# Fitting a nanobody to a Pseudomonas elongation factor

An arginine in a loop of the target, a GreA/GreB family elongation factor from Pseudomonas, offers a binder packing, hydrogen bonding and a positive charge in one side chain. Our binder is a 115-residue nanobody. All structures and outcomes here are computed predictions, and none has been confirmed by experiment.

Target sequence: MSQAPVDKQLIARQVVEQLGTDLLAAEQAARVAHETATHEENIAENKYDTLGLEAAYLAAGQARRVEEIGLSLRAWRQLQLRPYDKALGIRLSALVLVADENGHEQWLFLGPEGAALKIHIQQQAILVLSPHAPLGQRLLGRHPGDEIELTVAGRVHHHEIIAAY

Starting nanobody: QVQLVESGGGLVQAGGSLRLSCAASGFTFRIYIMAWYRQAPGKEREWVAAISTVNGYTKYADSVKGRFTISRDNAKNTVYLQMNSLKPEDTAVYYCYVETYPDYWGQGTQVTVSA

Backbone model:
């Protein structure tokens, strides 16, 4: 089993940093939505059955977003990084190289939910996804040399798993 | 308060069958892989079988293929190992393994297969 070409701890660290930034932004959006819902100049109190309920609904949605990011951040901070295990195959914390039908390669990192994002490390783009994302589901338990199929919008896309770490 | 509770071990004659279960509780994160490992006296712990909870893929060590079947009940977070055609070489402590963000091991259950 060879060493990963990119340090997986650095990948996880960058995702944690991005989630932290996202959390701060979501917290600010929630504060703004809350202030809008409770603002005295809002005519909502004379129509509070309608306008106030809309503002309260939006504020509740922002609060839920904050909670979701917080849960994801906690999961990523607790993530145990594992080397590729031939018996278990591709699993959580795997760094995976796939190639499409045209030979275009893509680096993937399989991580906890809530961080479907692309990061750059040493100018290498890495797509972060969870085992519940369509491609992640196909990868879980597989091995280098396997071919996987993914149907997107009615089209079947083929990928070959080139390497896993 | 994560708990893995293994059961179903015991003494059985060669050619017999046993069914192990491992109930997982107290997890706050999704479980992605459940597996069985075993360790015979004086030997290293070895992998036996695994199942992915997301897509249902199963995998088996060569030494148990065709004789053992891993299955799961996701509603109860329980994994089973049906062991048929048991051999004395299957004698070991069998451990449940659960993979989530950290991984967890059960306490083990003894399986003894007499000649």
């Amino acid at each position: 089993m060879s060493q990963a070409p990119v340090d997986k701890q650095l990948i996880a660290r960058q995702v944690v940093e991005q989630l932290g930034t996202d959390l701060l932004a979501a917290e600010q959006a929630a504060r703004v939505a809350h202030e809008t819902a409770t603002h005295e100049e809002n005519i909502a109190e004379n129509k509070y059955d309608t306008l106030g309920l809309e503002a309260a609904y939006l504020a509740a949605g922002q609060a839920r977003r904050v909670e979701e990011i917080g849960l994801s951040l906690r999961a990523w901070r607790q993530l145990q990084l594992r080397p590729y295990d031939k018996a278990l195959g591709i699993r959580l914390s795997a760094l995976v190289l796939v190639a499409d039908e045209n030979g275009h390669e893509q680096w993937l990192f399989l991580g906890p939910e809530g961080a479907a994002l692309k990061i750059h490390i040493q100018q290498q783009a890495i797509l972060v996804l969870s085992p519940h994302a369509p491609l992640g589901q196909r990868l879980l338990g597989r091995h280098p040399g396997d071919e996987i199929e993914l149907t997107v919008a009615g089209r079947v896309h083929h990928h070959e798993i080139i390497a896993a770490y | 308060q994560v708990q893995l509770v293994e059961s179903g071990g015991g003494l059985v004659q060669a050619g017999g069958s046993l069914r192990l279960s491992c109930a997982a509780s107290g997890f706050t994160f999704r479980i992605y892989i459940m597996a069985w490992y075993r360790q015979a006296p004086g030997k290293e712990r070895e992998w036996v079988a695994a199942i992915s909870t997301v897509n249902g893929y199963t995998k088996y060590a060569d030494s148990v293929k065709g004789r053992f079947t891993i299955s799961r009940d996701n509603a109860k977070n329980t994994v089973y190992l049906q062991m048929n055609s048991l051999k004395p070489e299957d004698t070991a402590v069998y451990y449940c393994y659960v993979e989530t963000y950290p991984d967890y091991w059960g306490q083990g259950t003894q399986v003894t297969v007499s000649a």

Numbering is sequential along each chain and follows no antibody scheme. The arginine, target R91, initially meets binder I33, Y97 and E99. Each variant is made from, and compared with, the incumbent, the best design so far. CDR1, CDR2 and CDR3 are the nanobody's binding loops.

## Y32->Q + V54->I

Binder Y32 in CDR1 rests against target L92, P131 and H132, while V54 in CDR2 meets target P131, Q137 and L140. The mutations are expected to weaken binding greatly. The variant cannot be placed reliably, so no contacts explain the loss.

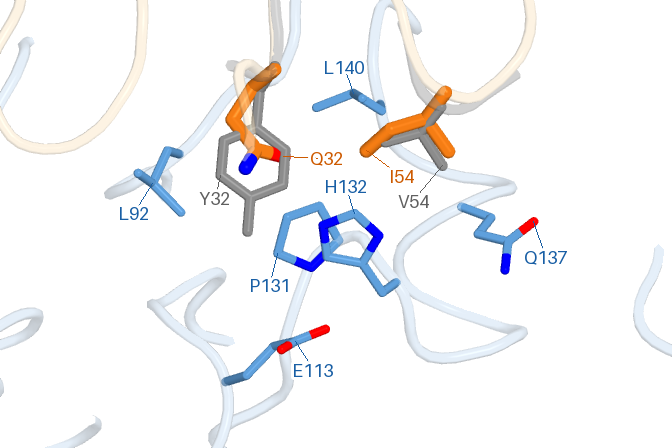
Y32->Q + V54->I near target L92, P131 and L140, with old side chains gray, new ones orange and target residues blue. The close-ups each come from a single predicted structure, whose polar contacts are dashed; the discussion ignores those that don't recur across predictions.

## F29->Y + Y101->F

F29 in CDR1 lies against target helix residues R74, A75 and Q78. Y101 in CDR3 touches target A75, L79, L92 and P112, and its backbone hydrogen-bonds to Q80 and R82. Carrying these mutations, the binder forms a predicted interaction that roughly matches the incumbent's.

Y29 hydrogen-bonds to target Q78, while F101 keeps only L79 and L92. Gains and losses may cancel, and the starting design stays.

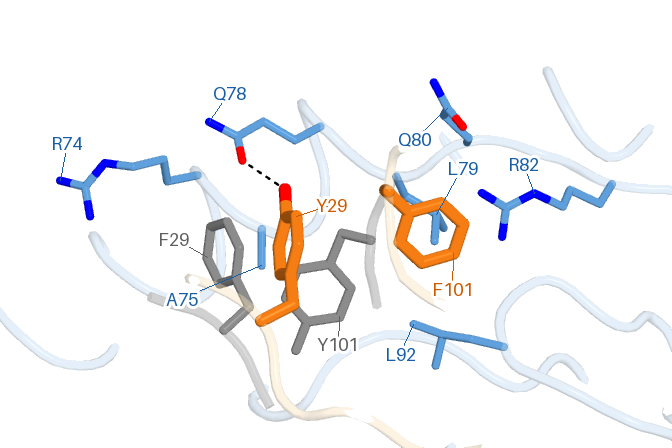
F29->Y + Y101->F beside target A75, Q78, L79 and L92.

## Y57->L + P102->K

Y57 in CDR2 covers target G141 and R142, and P102 in CDR3 grazes target Q78, Q80 and R82. After these mutations, the binder shows a large predicted loss in affinity. No dependable complex emerges, although lysine near target R82 could plausibly cause repulsion.

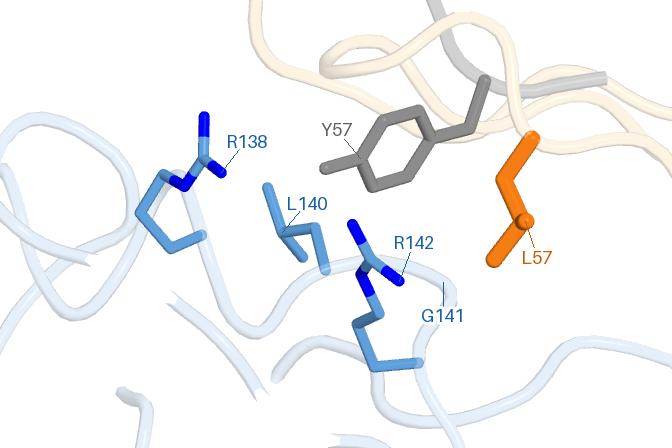
Y57->L beside target L140, G141 and R142.

## Y32->L + A50->L

Binder Y32 contacts target L92, P131 and H132, whereas A50 in CDR2 scarcely reaches target L88. This pair is expected to improve binding greatly, and the variant becomes the incumbent.

L32 keeps the tyrosine's partners, and L50 packs against target L88, as does framework W47. Binder T28 gains a hydrogen bond to target R74. The leucines probably fit these largely nonpolar patches more closely, but their contributions cannot be separated.

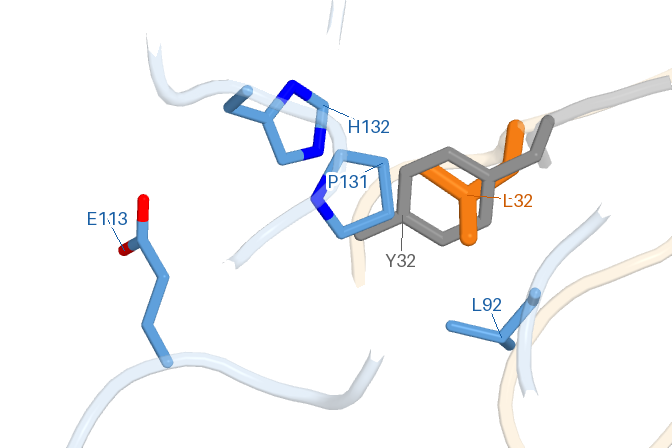
Y32->L beside target L92, P131 and H132.

## T28->N + Y101->E

T28 in CDR1 hydrogen-bonds to target R74, and binder Y101 sits among target A75, L79, L92 and P112. With these mutations, the modelled interaction is far weaker than the incumbent's.

N28 makes no lasting contact. E101 forms a salt bridge with target R82 but leaves A75, L92 and P112. The new charge pair may be poor compensation for that nonpolar packing.

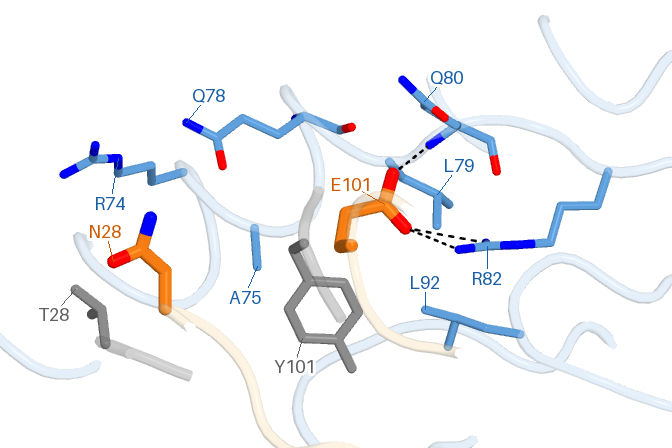
T28->N + Y101->E near target R74, L79 and R82.

## S52->V + P102->V

S52 in CDR2 only brushes target L140, while binder P102 now leans on target Q78 and Q80. After these mutations, predicted affinity is about level with that of the incumbent, which stays.

V52 packs against target L140, but V102 makes only glancing contact, so the effects may offset each other. Binder T28 loses its hydrogen bond at no evident net cost.

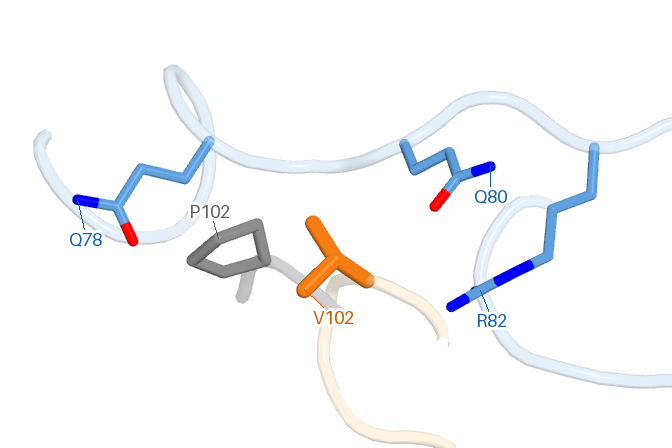
P102->V beside target Q78, Q80 and R82.

## K59->I + P102->Y

K59 in CDR2 lies along target L88 and G141, hydrogen-bonding to H143 and the G141 backbone. Binder P102 meets target Q78 and Q80. The mutations are expected to weaken binding severely.

The variant's placement is uncertain. Isoleucine cannot make lysine's side-chain hydrogen bonds, and tyrosine may crowd position 102, so either could be responsible.

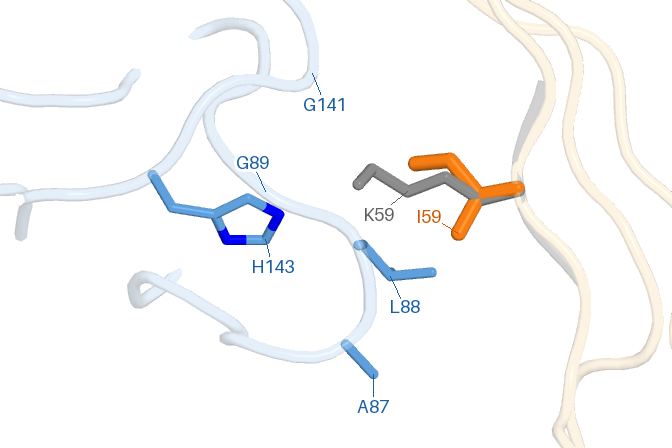
K59->I laid onto the incumbent's pose, near target L88, G141 and H143.

## T28->A + E99->D

Binder T28 hydrogen-bonds to target R74, and E99 in CDR3 forms salt bridges with target R82 and R91. Carrying these shorter side chains, the binder forms a far weaker predicted interaction than the incumbent.

D99 keeps both bridges, while A28 has no stable partner. Binder F29, L32 and W47 lose packing on target R74, H132 and L88, respectively. The cost may be spread across the interface, and its cause is unclear.

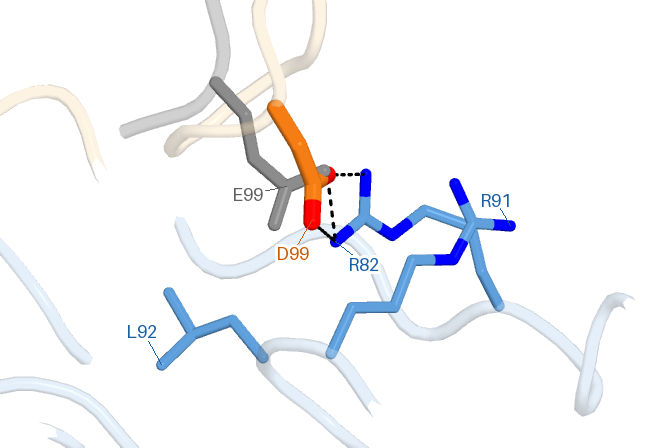
E99->D beside target R82, R91 and L92.

## F29->I + Y57->T

Binder F29 now rests on target L71, R74 and A75, and binder Y57 on target G141. After these mutations, computed affinity falls far below the incumbent's.

I29 merely grazes target H132, and T57 holds no steady contact. These shorter, branched side chains probably lack the reach and flat surface of the rings.

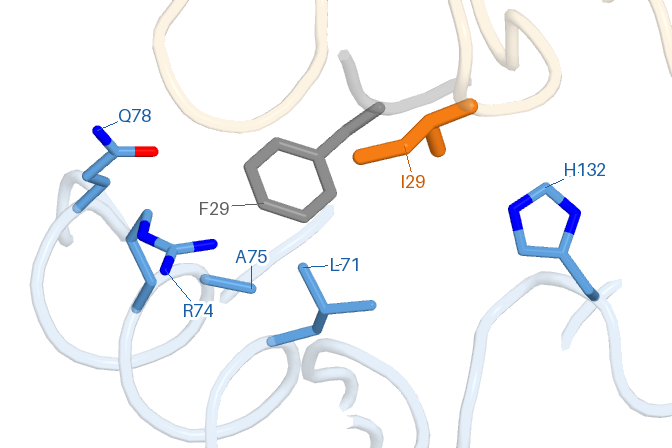
F29->I with target L71, R74, A75 and H132.

## R30->K + P102->R

R30 in CDR1 forms a salt bridge with target E113 and lies against H132. Binder P102 touches target Q78 and Q80. The pair is expected to weaken binding greatly.

K30 keeps target H132 but loses the bridge, while R102 hydrogen-bonds to target Q78. Pairing with target E113 may require arginine's geometry as well as its charge, and R102 may sit uneasily near target R82.

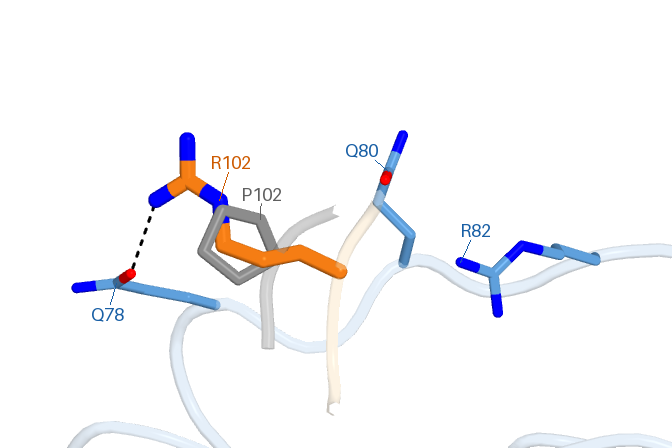
P102->R beside target Q78, Q80 and R82.

## N55->L + Y57->Q

N55 in CDR2 hydrogen-bonds to the target backbone at Q137 and L140, and binder Y57 covers target G141. With these mutations, the modelled interaction is weaker than the incumbent's.

L55 touches target Q137, but its side chain cannot hydrogen-bond, and Q57 only skims the neighbouring loop. Both losses plausibly contribute.

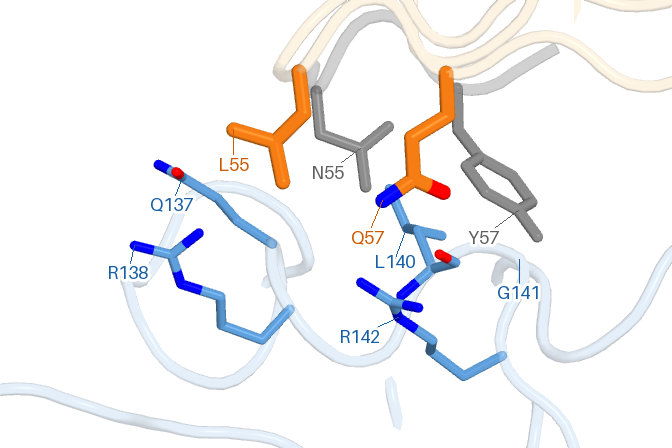
N55->L + Y57->Q near target Q137, L140 and G141.

## V54->L + Y57->N + Y101->V

Binder V54 meets target Q137 and L140, Y57 meets target G141, and Y101 occupies the target patch around L79. After these mutations, the binder shows a predicted loss in affinity.

L54 trades target Q137 for P131, N57 disengages, and V101 contacts target A75, Q78 and P112. Losing the ring at 57 is a reasonable suspect, though that mutation is not isolated.

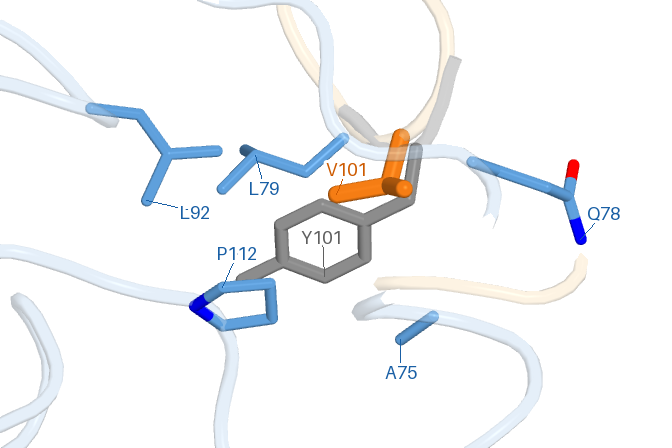
Y101->V among target A75, Q78, L79 and P112.

## R30->Y + Y97->A + Y101->R

Binder R30 engages target E113 and H132, Y97 in CDR3 lightly touches target R82 and R91, and Y101 covers the target's L79 patch. These mutations are expected to weaken binding sharply.

No reliable arrangement is found. Removing a salt bridge and putting charge on a nonpolar patch are both possible causes.

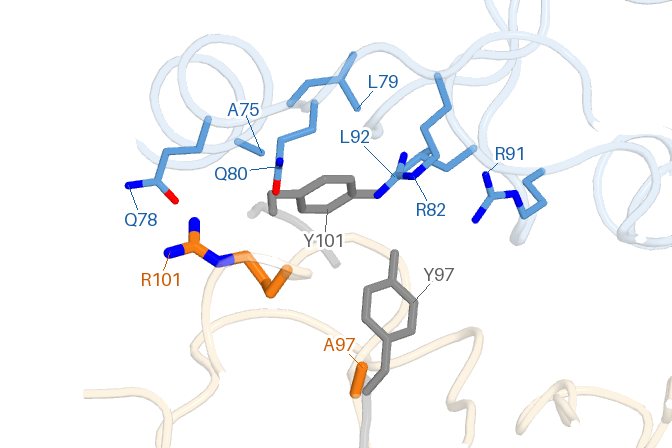
Y97->A + Y101->R laid onto the incumbent's pose, near target L79, R82 and R91.

## E99->S + Y101->V + P102->V

In CDR3, E99 pairs with target R82 and R91, Y101 contacts target A75, L79, L92 and P112, and P102 meets target Q78 and Q80. Carrying these mutations, the binder forms a stronger predicted interaction than the incumbent and replaces it.

S99 and V102 hardly touch the target. V101 nestles against target A75, Q78, L79 and P112, and its backbone hydrogen-bonds to R82 and the Q80 backbone. Together, the mutations may seat the loop well enough to outweigh the lost salt bridges.

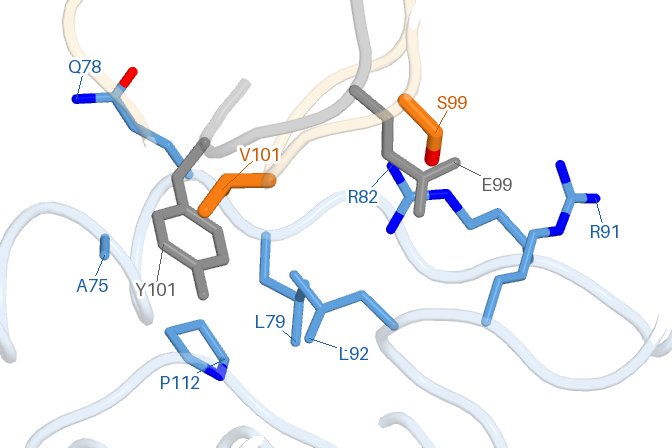
E99->S + Y101->V near target L79, R82, R91 and P112.

## I33->L + S52->V

I33 in CDR1 leans on target R91, while binder S52 scarcely reaches target L140. After these mutations, the binder shows a predicted gain in affinity, and both are kept.

L33 makes only faint contact, V52 packs against target L140, and binder K59 gains a hydrogen bond to the target L88 backbone. Covering L140 may help, but S52->V brings no net gain in its earlier pairing, so L33 or the altered CDR3 may also matter.

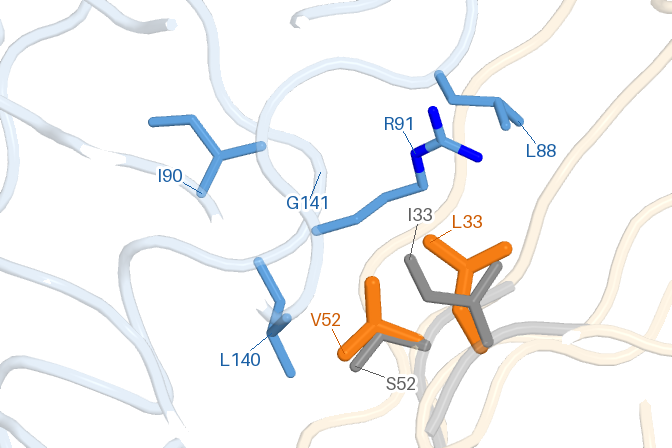
I33->L + S52->V near target L88, R91 and L140.

## The resulting design

The best design carries Y32->L + I33->L + A50->L + S52->V + E99->S + Y101->V + P102->V. It is predicted to bind far better than the start, with a confidently modelled interface.

Final sequence: QVQLVESGGGLVQAGGSLRLSCAASGFTFRILLMAWYRQAPGKEREWVALIVTVNGYTKYADSVKGRFTISRDNAKNTVYLQMNSLKPEDTAVYYCYVSTVVDYWGQGTQVTVSA

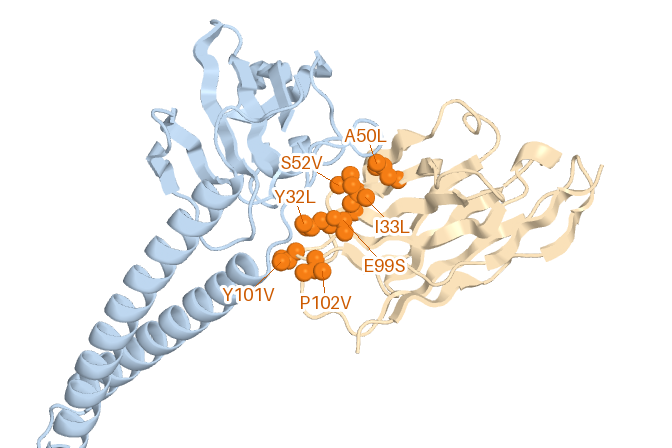
The final complex, with the target pale blue, the binder pale orange and mutated side chains as orange spheres.

## What this target wants from a binder

The predictions favor aliphatic side chains on the target's nonpolar patches: binder L32 on target L92 and P131, L50 on target L88, V52 on target L140, and V101 on target A75, L79 and P112. They also favor keeping aromatic rings at binder positions 29 and 57.

The favored polar contacts join binder R30 to target E113, binder N55 and K59 to the target backbone, and the CDR3 backbone to target Q80 and R82. Binder E99 appears replaceable, with D103 pairing with target R82 and R91 in the final design.

Because the mutations come in groups, advice on single positions remains an inference. The predictions argue against charge at binder position 101, long or bulky residues at 102, and replacing T28, R30, N55, K59 or, most consistently, Y57.